User: I want to learn what makes a nanobody better against a bacterial toxin of the RelE/ParE family, from a type II toxin-antitoxin system. Here are the two sequences, numbered sequentially along each chain rather than by an antibody scheme.
Target: MERLPKVVHNRISNRILSLENNPRPKGAKKLSARDEYRLRVGNYRILYTVSDSESAVTIIAVGHRREVYR
Starting nanobody: QVQLVESGGGLVQAGGSLRLSCAASGRIFSVLGMGWFRQAQGKEREFVATIILIIDGTYYTNSVKGRFTISRDDATNTVYLQMNSLKPEDTAIYYCAAAKRFTLKYYSSASKYDYWGQGTQVTVSS
How does the starting design sit?

Reply: All structures and outcomes here are computed, and no binding verdict comes from an experiment. In the model, the nanobody covers a target surface made of a greasy helix face (I12, S13, I16, L17, E20), a strand running from S55 to V62, and the N-terminal residues M1 to L4.

Binder CDR3 lies along the strand: R101 covers T58 and I60, F102 pairs backbone to backbone with I59, T103 hydrogen-bonds to T58, and L104 reaches the helix at I16, L17 and E20. K105 and Y106 sit near E54 and A56. In CDR2, I55 nestles against S13 and I16 while its backbone hydrogen-bonds to H9, I54 covers L4 and V62, and L53 covers M1. D56 and framework D74 form salt bridges with target R3. L32 in CDR1 rests on I59 and I60.

User: Trial 1 is R101Y/L104Y, two tyrosines in CDR3. What happens?

Reply: The predicted effect is neutral, so the parent stays as it is. Y101 covers the same T58 and I60 that R101 did. Y104 keeps L17 and E20 but gives up I16. A plausible inference is that a large aromatic ring can stand in for leucine's greasy contact here.

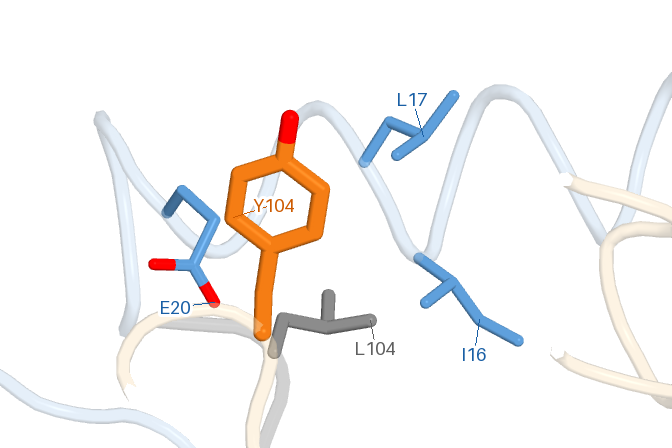
L104Y beside target residues I16, L17 and E20, with the old side chain in gray, the new one in orange and the target in blue. Dashes in these pictures mark polar contacts in a single prediction; a bond that most other predictions lack is treated as absent in the text.

User: Trial 2 is D56W/K112H, one substitution in CDR2 and one late in CDR3.

Reply: Neither positive nor negative: the predicted effect is flat, and the parent is kept. D56 loses its salt bridge with target R3, and D74 loses its own as well. In exchange, W56 lies against K6 and H9 and hydrogen-bonds to H9, while the backbones of I28, F29 and V31 pair with M1. Position 112 has no steady contact either way. The new contacts may offset the lost charge pairing, though that is an inference.

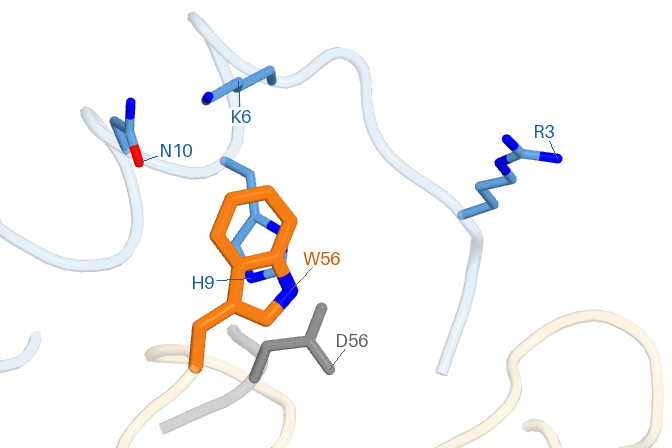
D56W in CDR2, shown with target residues R3, K6, H9 and N10.

User: Trial 3 is I28T, a single substitution in CDR1.

Reply: No real change is predicted, and the parent carries on. Neither I28 nor T28 has a steady contact with the target. With nothing nearby to gain or lose, a neutral result is what one would expect.

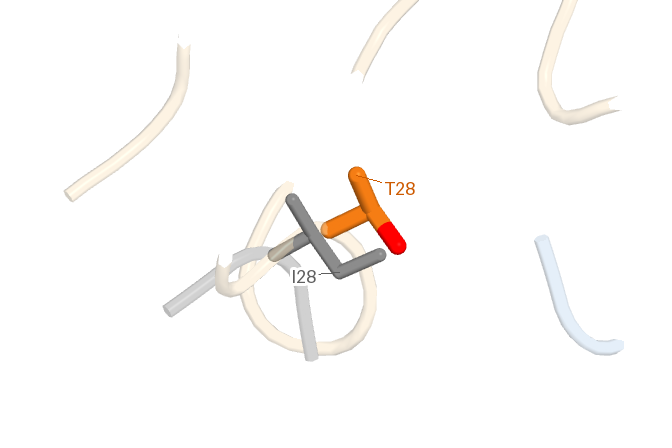
I28T in CDR1, with no target residue close enough to be drawn.

User: Trial 4 is F29S/L104F/K105R. Does a phenylalanine at 104 behave differently from a tyrosine?

Reply: The predicted effect is again neutral, so nothing is carried forward. F104 keeps I16, L17 and E20, and adds V57, I59 and a backbone pairing with V57. R105, however, only grazes E54 and S55, where K105 had hydrogen bonds to E20 and E54 and contact with A56. Position 29 is out of contact before and after. Perhaps the gain at 104 and the loss at 105 cancel, but the trial can't separate them.

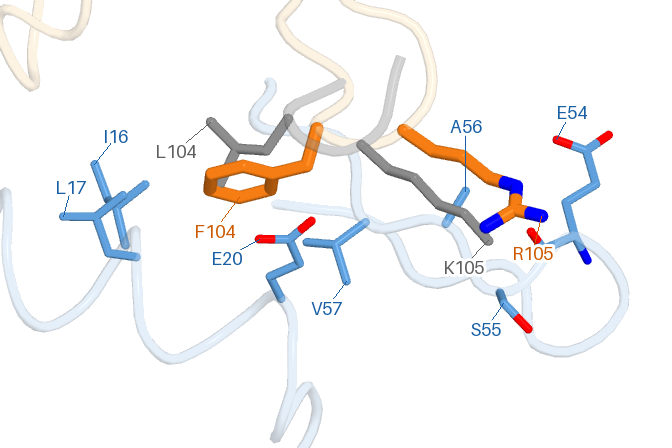
L104F and K105R in CDR3, with target residues I16, L17, E20, E54, S55, A56 and V57.

User: Trial 5 is V31L/I54V, two swaps between aliphatic side chains in CDR1 and CDR2.

Reply: Here the predicted effect is positive, and V31L/I54V becomes the new parent. V54 still covers L4 and V62, as I54 did. L31 now brushes M1, which V31 did not reach. The K105 backbone hydrogen bond to E20 disappears. These small shifts don't really explain the gain, and the two substitutions can't be credited separately.

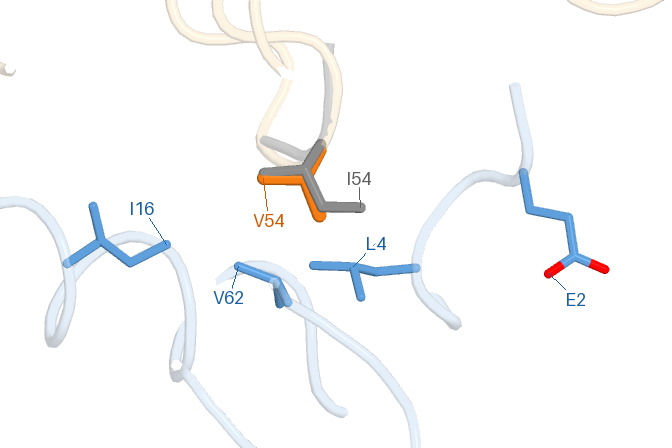
I54V in CDR2, with target residues E2, L4, I16 and V62.

User: Trial 6 is I28V/L32F, both in CDR1. Would a bigger ring at 32 cover more of the strand?

Reply: It does cover more, yet the predicted effect is strongly negative, and the parent stands. F32 keeps I59 and I60 and adds M1 and A61, while V28 just grazes M1. Next door in CDR2, though, I55 loses its backbone hydrogen bond to H9, V54 leaves L4 for I16, and L53 lets go of M1. One inference is that the bulkier ring crowds CDR2 out of place, although I28V came along too.

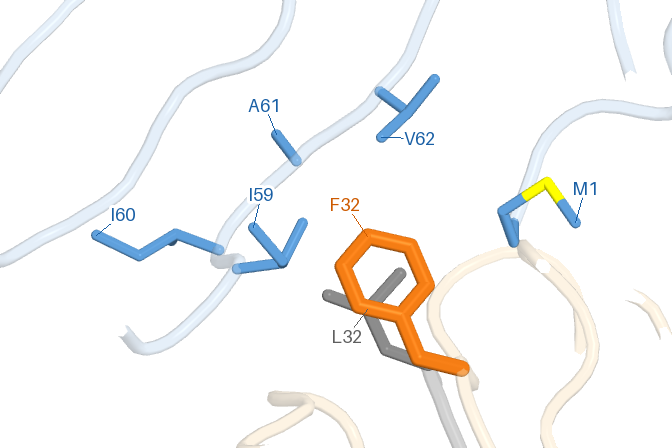
L32F in CDR1, with target residues M1, I59, I60, A61 and V62.

User: Trial 7 is I55H/F102Y, one substitution in CDR2 and one in CDR3.

Reply: Negative, by a plain margin, so the parent is unchanged. I55 sits against S13 and I16 with a backbone hydrogen bond to H9. H55 loses that bond and I16, touching S13 and L17 instead. Y102 keeps the backbone pairing with I59 and also lies against it. A likely reason is that polar histidine suits this greasy helix face less well than isoleucine, but this trial alone can't assign the loss.

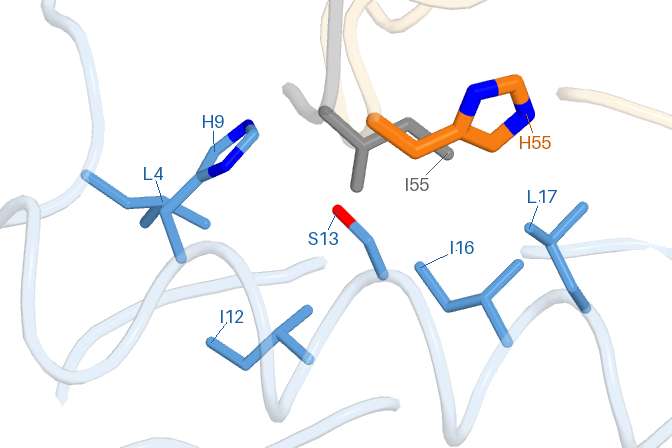
I55H in CDR2, with target residues L4, H9, I12, S13, I16 and L17.

User: Trial 8 is L31Y/L32A/I55N, spread over CDR1 and CDR2.

Reply: The predicted effect is strongly negative, and the parent remains. The model finds no placement of this variant that can be trusted, so its new contacts can't be read. In the parent, L32 covers I59 and I60, and I55 holds the helix and H9. By inference, the short A32 and the polar N55 both give up greasy contact, but the three substitutions can't be told apart.

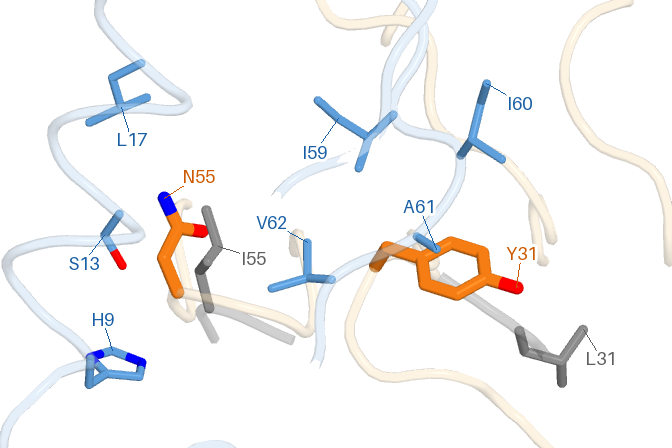
L31Y and I55N, with target residues H9, S13, L17, I59, I60, A61 and V62.

User: Trial 9 is F102Y by itself, in CDR3.

Reply: A positive effect is predicted, and F102Y joins the parent. Y102 keeps the backbone pairing with I59 that F102 had, and M34 now lies against M1. The contacts offer no clear reason for the gain. The comparison is still useful: F102Y helps alone but came out negative alongside I55H on the same parent, which points to I55H as the harmful partner in trial 7.

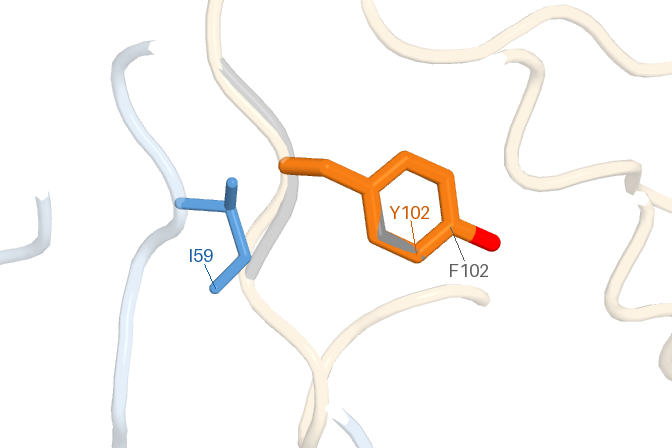
F102Y in CDR3, with target residue I59.

User: Trial 10 is F29S/L53M, in CDR1 and CDR2.

Reply: The prediction barely moves, so the parent is retained. L53 lies against M1; M53 drops that contact and makes a backbone hydrogen bond to H9. S29 and L31 pair backbone to backbone with M1, and L32 and V54 lean toward M1, giving up I60 and L4 respectively. Methionine is also flexible and greasy, which may be why the swap is tolerated.

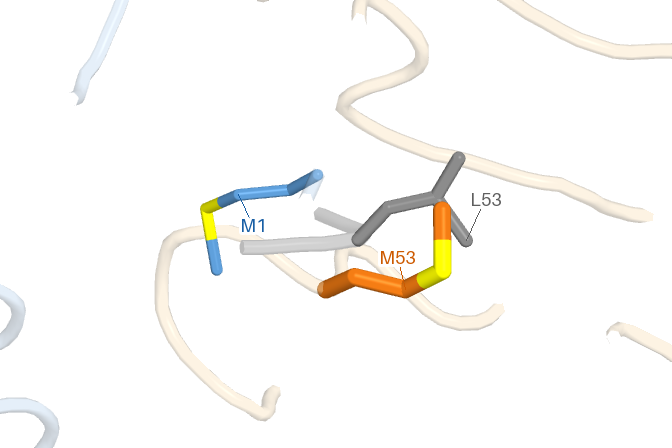
L53M in CDR2, with target residue M1.

User: Trial 11 is L32Q/R101Q, a glutamine in CDR1 and another in CDR3.

Reply: The predicted effect is neutral, and the parent holds. Q32 loses I59 but stays on I60, and its side chain hydrogen-bonds to the I60 backbone. Q101 keeps I60 and drops T58. A hydrogen bond to the strand may make up for the lost greasy contact at 32, so this position seems to accept a polar side chain that can still reach.

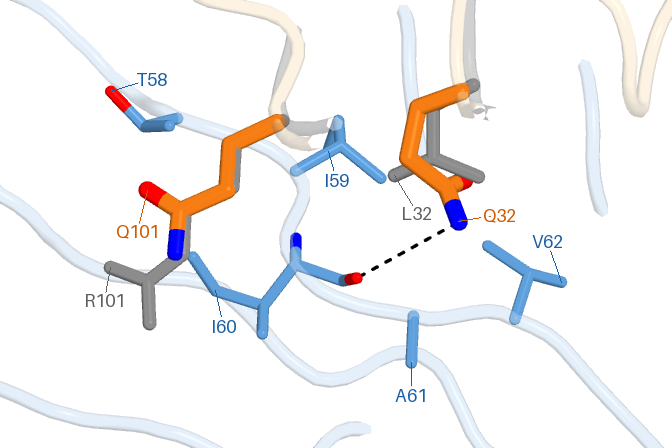
L32Q and R101Q, with target residues T58, I59, I60, A61 and V62.

User: Trial 12 is I55T/Y102H, in CDR2 and CDR3.

Reply: Predicted to be negative, plainly though not drastically, so the parent is kept. I55 now covers I12, S13, I16 and L17 in the parent; T55 keeps only S13 and I16 and loses the backbone hydrogen bond to H9. H102 retains the pairing with I59 and touches it as well. Threonine is smaller and more polar, which plausibly weakens the hold on the helix, but Y102H may share the blame.

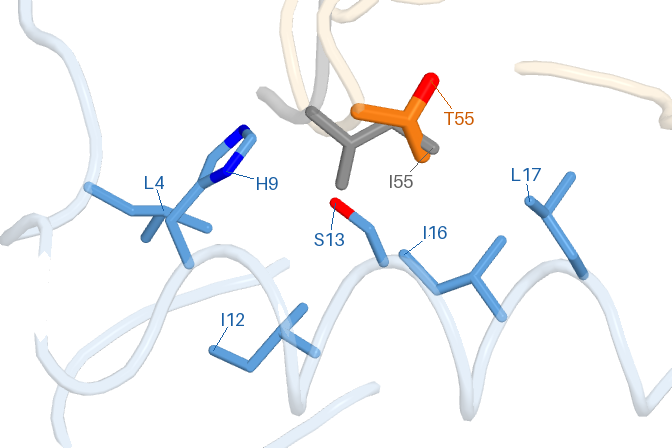
I55T in CDR2, with target residues L4, H9, I12, S13, I16 and L17.

User: Trial 13 is Y59F/L104V, in CDR2 and CDR3.

Reply: This one is strongly negative in the predictions, and the parent stays. In the parent, L104 covers I16, E20, V57 and I59 and pairs with the V57 backbone. V104 keeps the pairing, E20 and V57, but loses I16 and I59, as the shorter side chain would suggest. F59 loses Y59's faint touch on L17 and E20. I55 again loses its backbone hydrogen bond to H9. The two substitutions remain entangled.

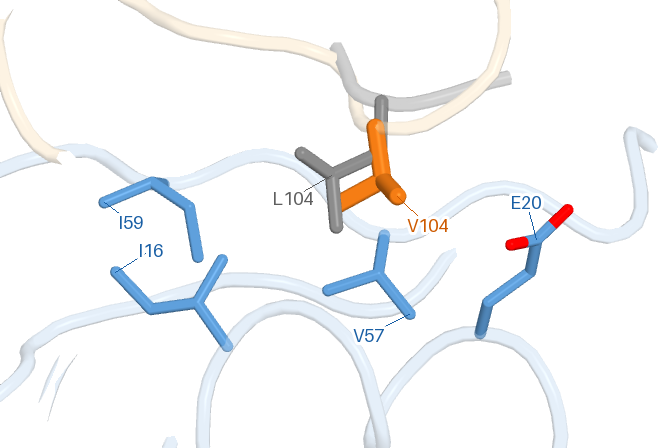
L104V in CDR3, with target residues I16, E20, V57 and I59.

User: Trial 14 is Y102W/L104N, both in CDR3.

Reply: A strongly negative effect is predicted, leaving the parent in place. W102 keeps its backbone pairing with I59. N104 adds a side-chain hydrogen bond to the V57 backbone but, like V104, loses I16 and I59. The inference is that a small polar amide can't replace leucine's greasy contact between helix and strand, although Y102W was changed at the same time.

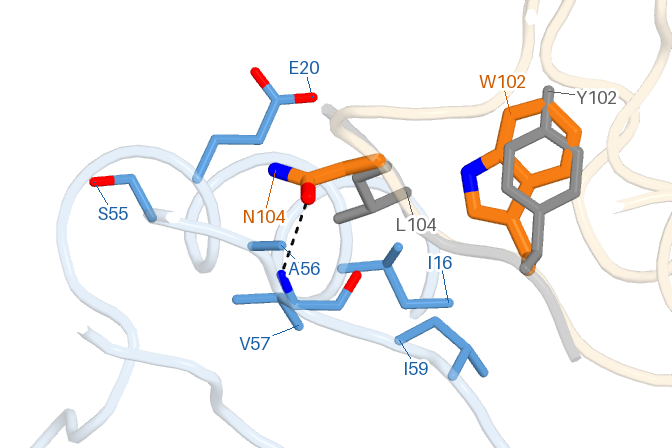
Y102W and L104N, with target residues I16, E20, S55, A56, V57 and I59.

User: Trial 15 is L53F/Y106F, in CDR2 and CDR3.

Reply: The effect is strongly negative by prediction, and the parent is unchanged. At the substituted sites the contacts look no poorer: F53 keeps M1 and adds a backbone hydrogen bond to H9, and F106 keeps A56 and adds E54. The losses are elsewhere, with I55 losing its bond to H9, V54 losing L4 and L32 losing I60. That doesn't show which phenylalanine is responsible.

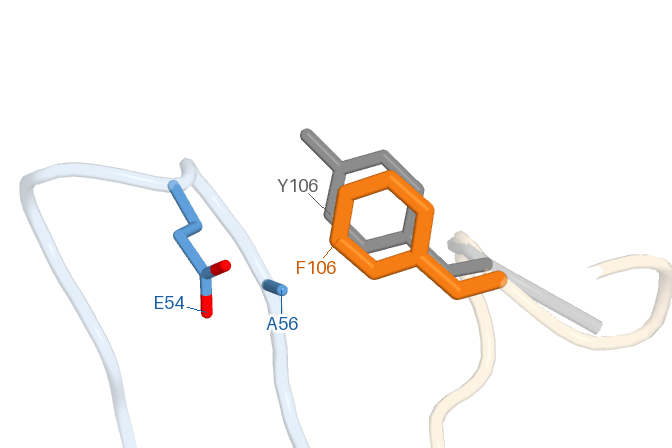
Y106F in CDR3, with target residues E54 and A56.

User: Trial 16 is S30R/G57K/R101T, one substitution in each CDR.

Reply: The predicted effect is positive, and all three substitutions enter the parent. S30 and G57 had no steady contact. R30's side chain now hydrogen-bonds to the backbone of R70, the target's last residue, and K57 lies against L17. T101 keeps I60 but drops T58. Longer side chains reaching the target at 30 and 57 are a reasonable explanation, but nothing here isolates any of the three.

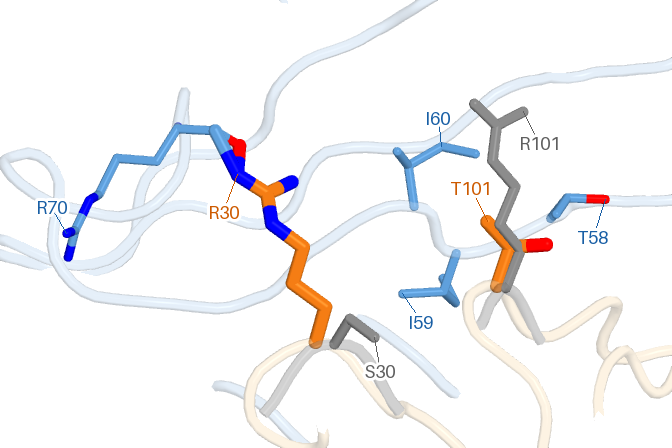
S30R and R101T, with target residues T58, I59, I60 and R70.

User: Trial 17 is L32I/T101I/T103S, with one substitution in CDR1 and two in CDR3.

Reply: Close to zero: the predicted effect is neutral, and the parent continues. I32 keeps I59 but loses I60, while I101 covers both T58 and I60. S103 merely skims V57 and T58, where T103 hydrogen-bonded to T58. These are modest changes in size among similar side chains, which may be why gains and losses balance.

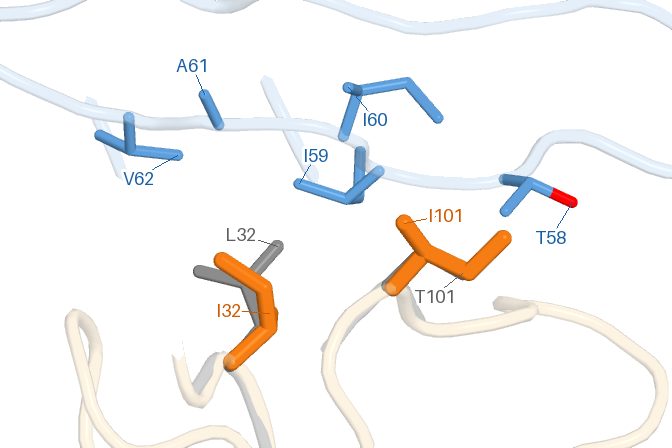
L32I and T101I, with target residues T58, I59, I60, A61 and V62.

User: Trial 18 is Y102I/T103Y/K112A, all in CDR3.

Reply: Strongly negative, according to the prediction, so the parent stays. The whole binder settles in a different pose. I102 pairs with the V62 backbone instead of I59, Y103 lies against A61 instead of bonding to T58, and A112 loses K112's slight touch on E54. A bulky tyrosine in place of small T103 could be what displaces the loop, but that is only an inference from a triple change.

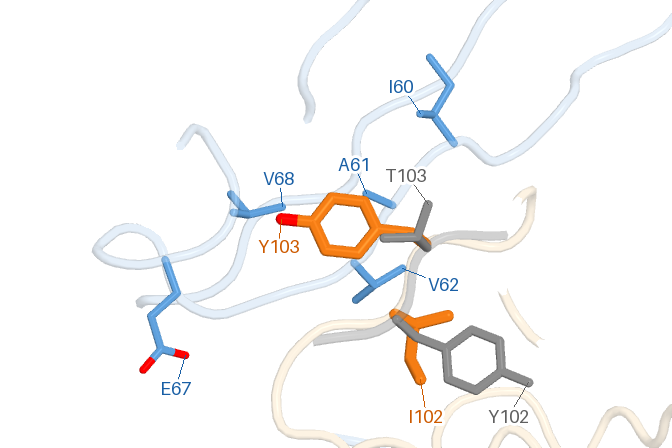
Y102I and T103Y, with the old binder laid onto the new pose and target residues I60, A61, V62, E67 and V68.

User: Trial 19 is Y102W alone.

Reply: The predicted effect is neutral, and the parent is kept. W102 holds the same backbone pairing with I59. Around it, L104 trades I59 for L19, and K105 trades its hydrogen bond to E54 for contact with E20. Since tryptophan is tolerated alone here, L104N becomes the likelier culprit in trial 14, with the caution that the parent has changed since then.

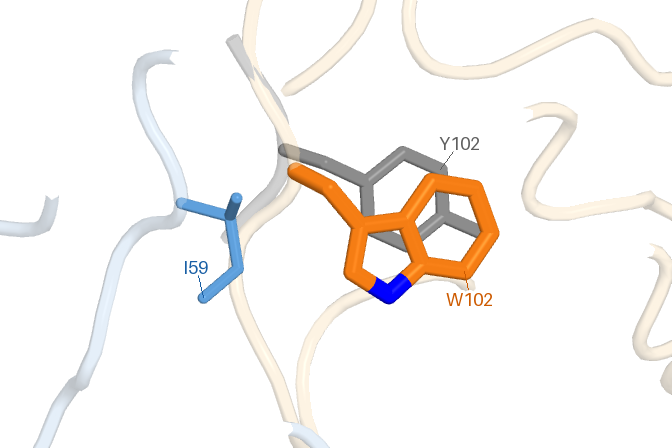
Y102W in CDR3, with target residue I59.

User: Which design is best overall, and how does it differ from the start?

Reply: The best is the parent from trial 16, which carries S30R, V31L, I54V, G57K, R101T and F102Y. Its predicted improvement over the start is large.
Final nanobody: QVQLVESGGGLVQAGGSLRLSCAASGRIFRLLGMGWFRQAQGKEREFVATIILVIDKTYYTNSVKGRFTISRDDATNTVYLQMNSLKPEDTAIYYCAAAKTYTLKYYSSASKYDYWGQGTQVTVSS

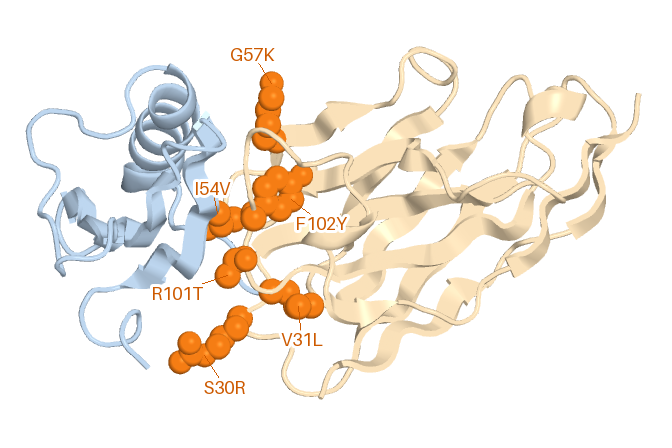
The whole final complex, with the target in pale blue, the binder in pale orange and the side chains that differ from the start as orange spheres.

User: What does this target want from a binder?

Reply: The predictions favor a greasy side chain at 55, set against the helix at I12, S13, I16 and L17. Histidine, asparagine and threonine there all came with negative results, and the case is clearest for histidine. Whenever the model was trustworthy and I55's backbone hydrogen bond to H9 was lost, the outcome was negative, though that loss may be a symptom rather than a cause.

Position 104 favors leucine, bridging the helix and strand. Large aromatics were tolerated in combination, while valine and asparagine appeared only in strongly negative ones. At 102, the backbone pairing with I59 matters more visibly than the side chain's own contacts: tyrosine is favored over phenylalanine, and tryptophan is tolerated. At 103, small threonine is the safe choice, and serine was tolerated.

At 32, leucine works, and isoleucine and glutamine were tolerated in combination; phenylalanine and alanine are best avoided, though neither was tested alone. Position 101 is permissive. Arginine at 30 and lysine at 57 are worth keeping as part of a favorable set, with their separate shares unknown.

Near the target's N-terminus, L53 covers M1, while D56 and D74 pair with the positive charge of R3. That pairing is sensible chemistry but not indispensable, since D56W came out neutral. Finally, more contact at one site is not enough: L32F gained neighbors and still came with a strongly negative prediction.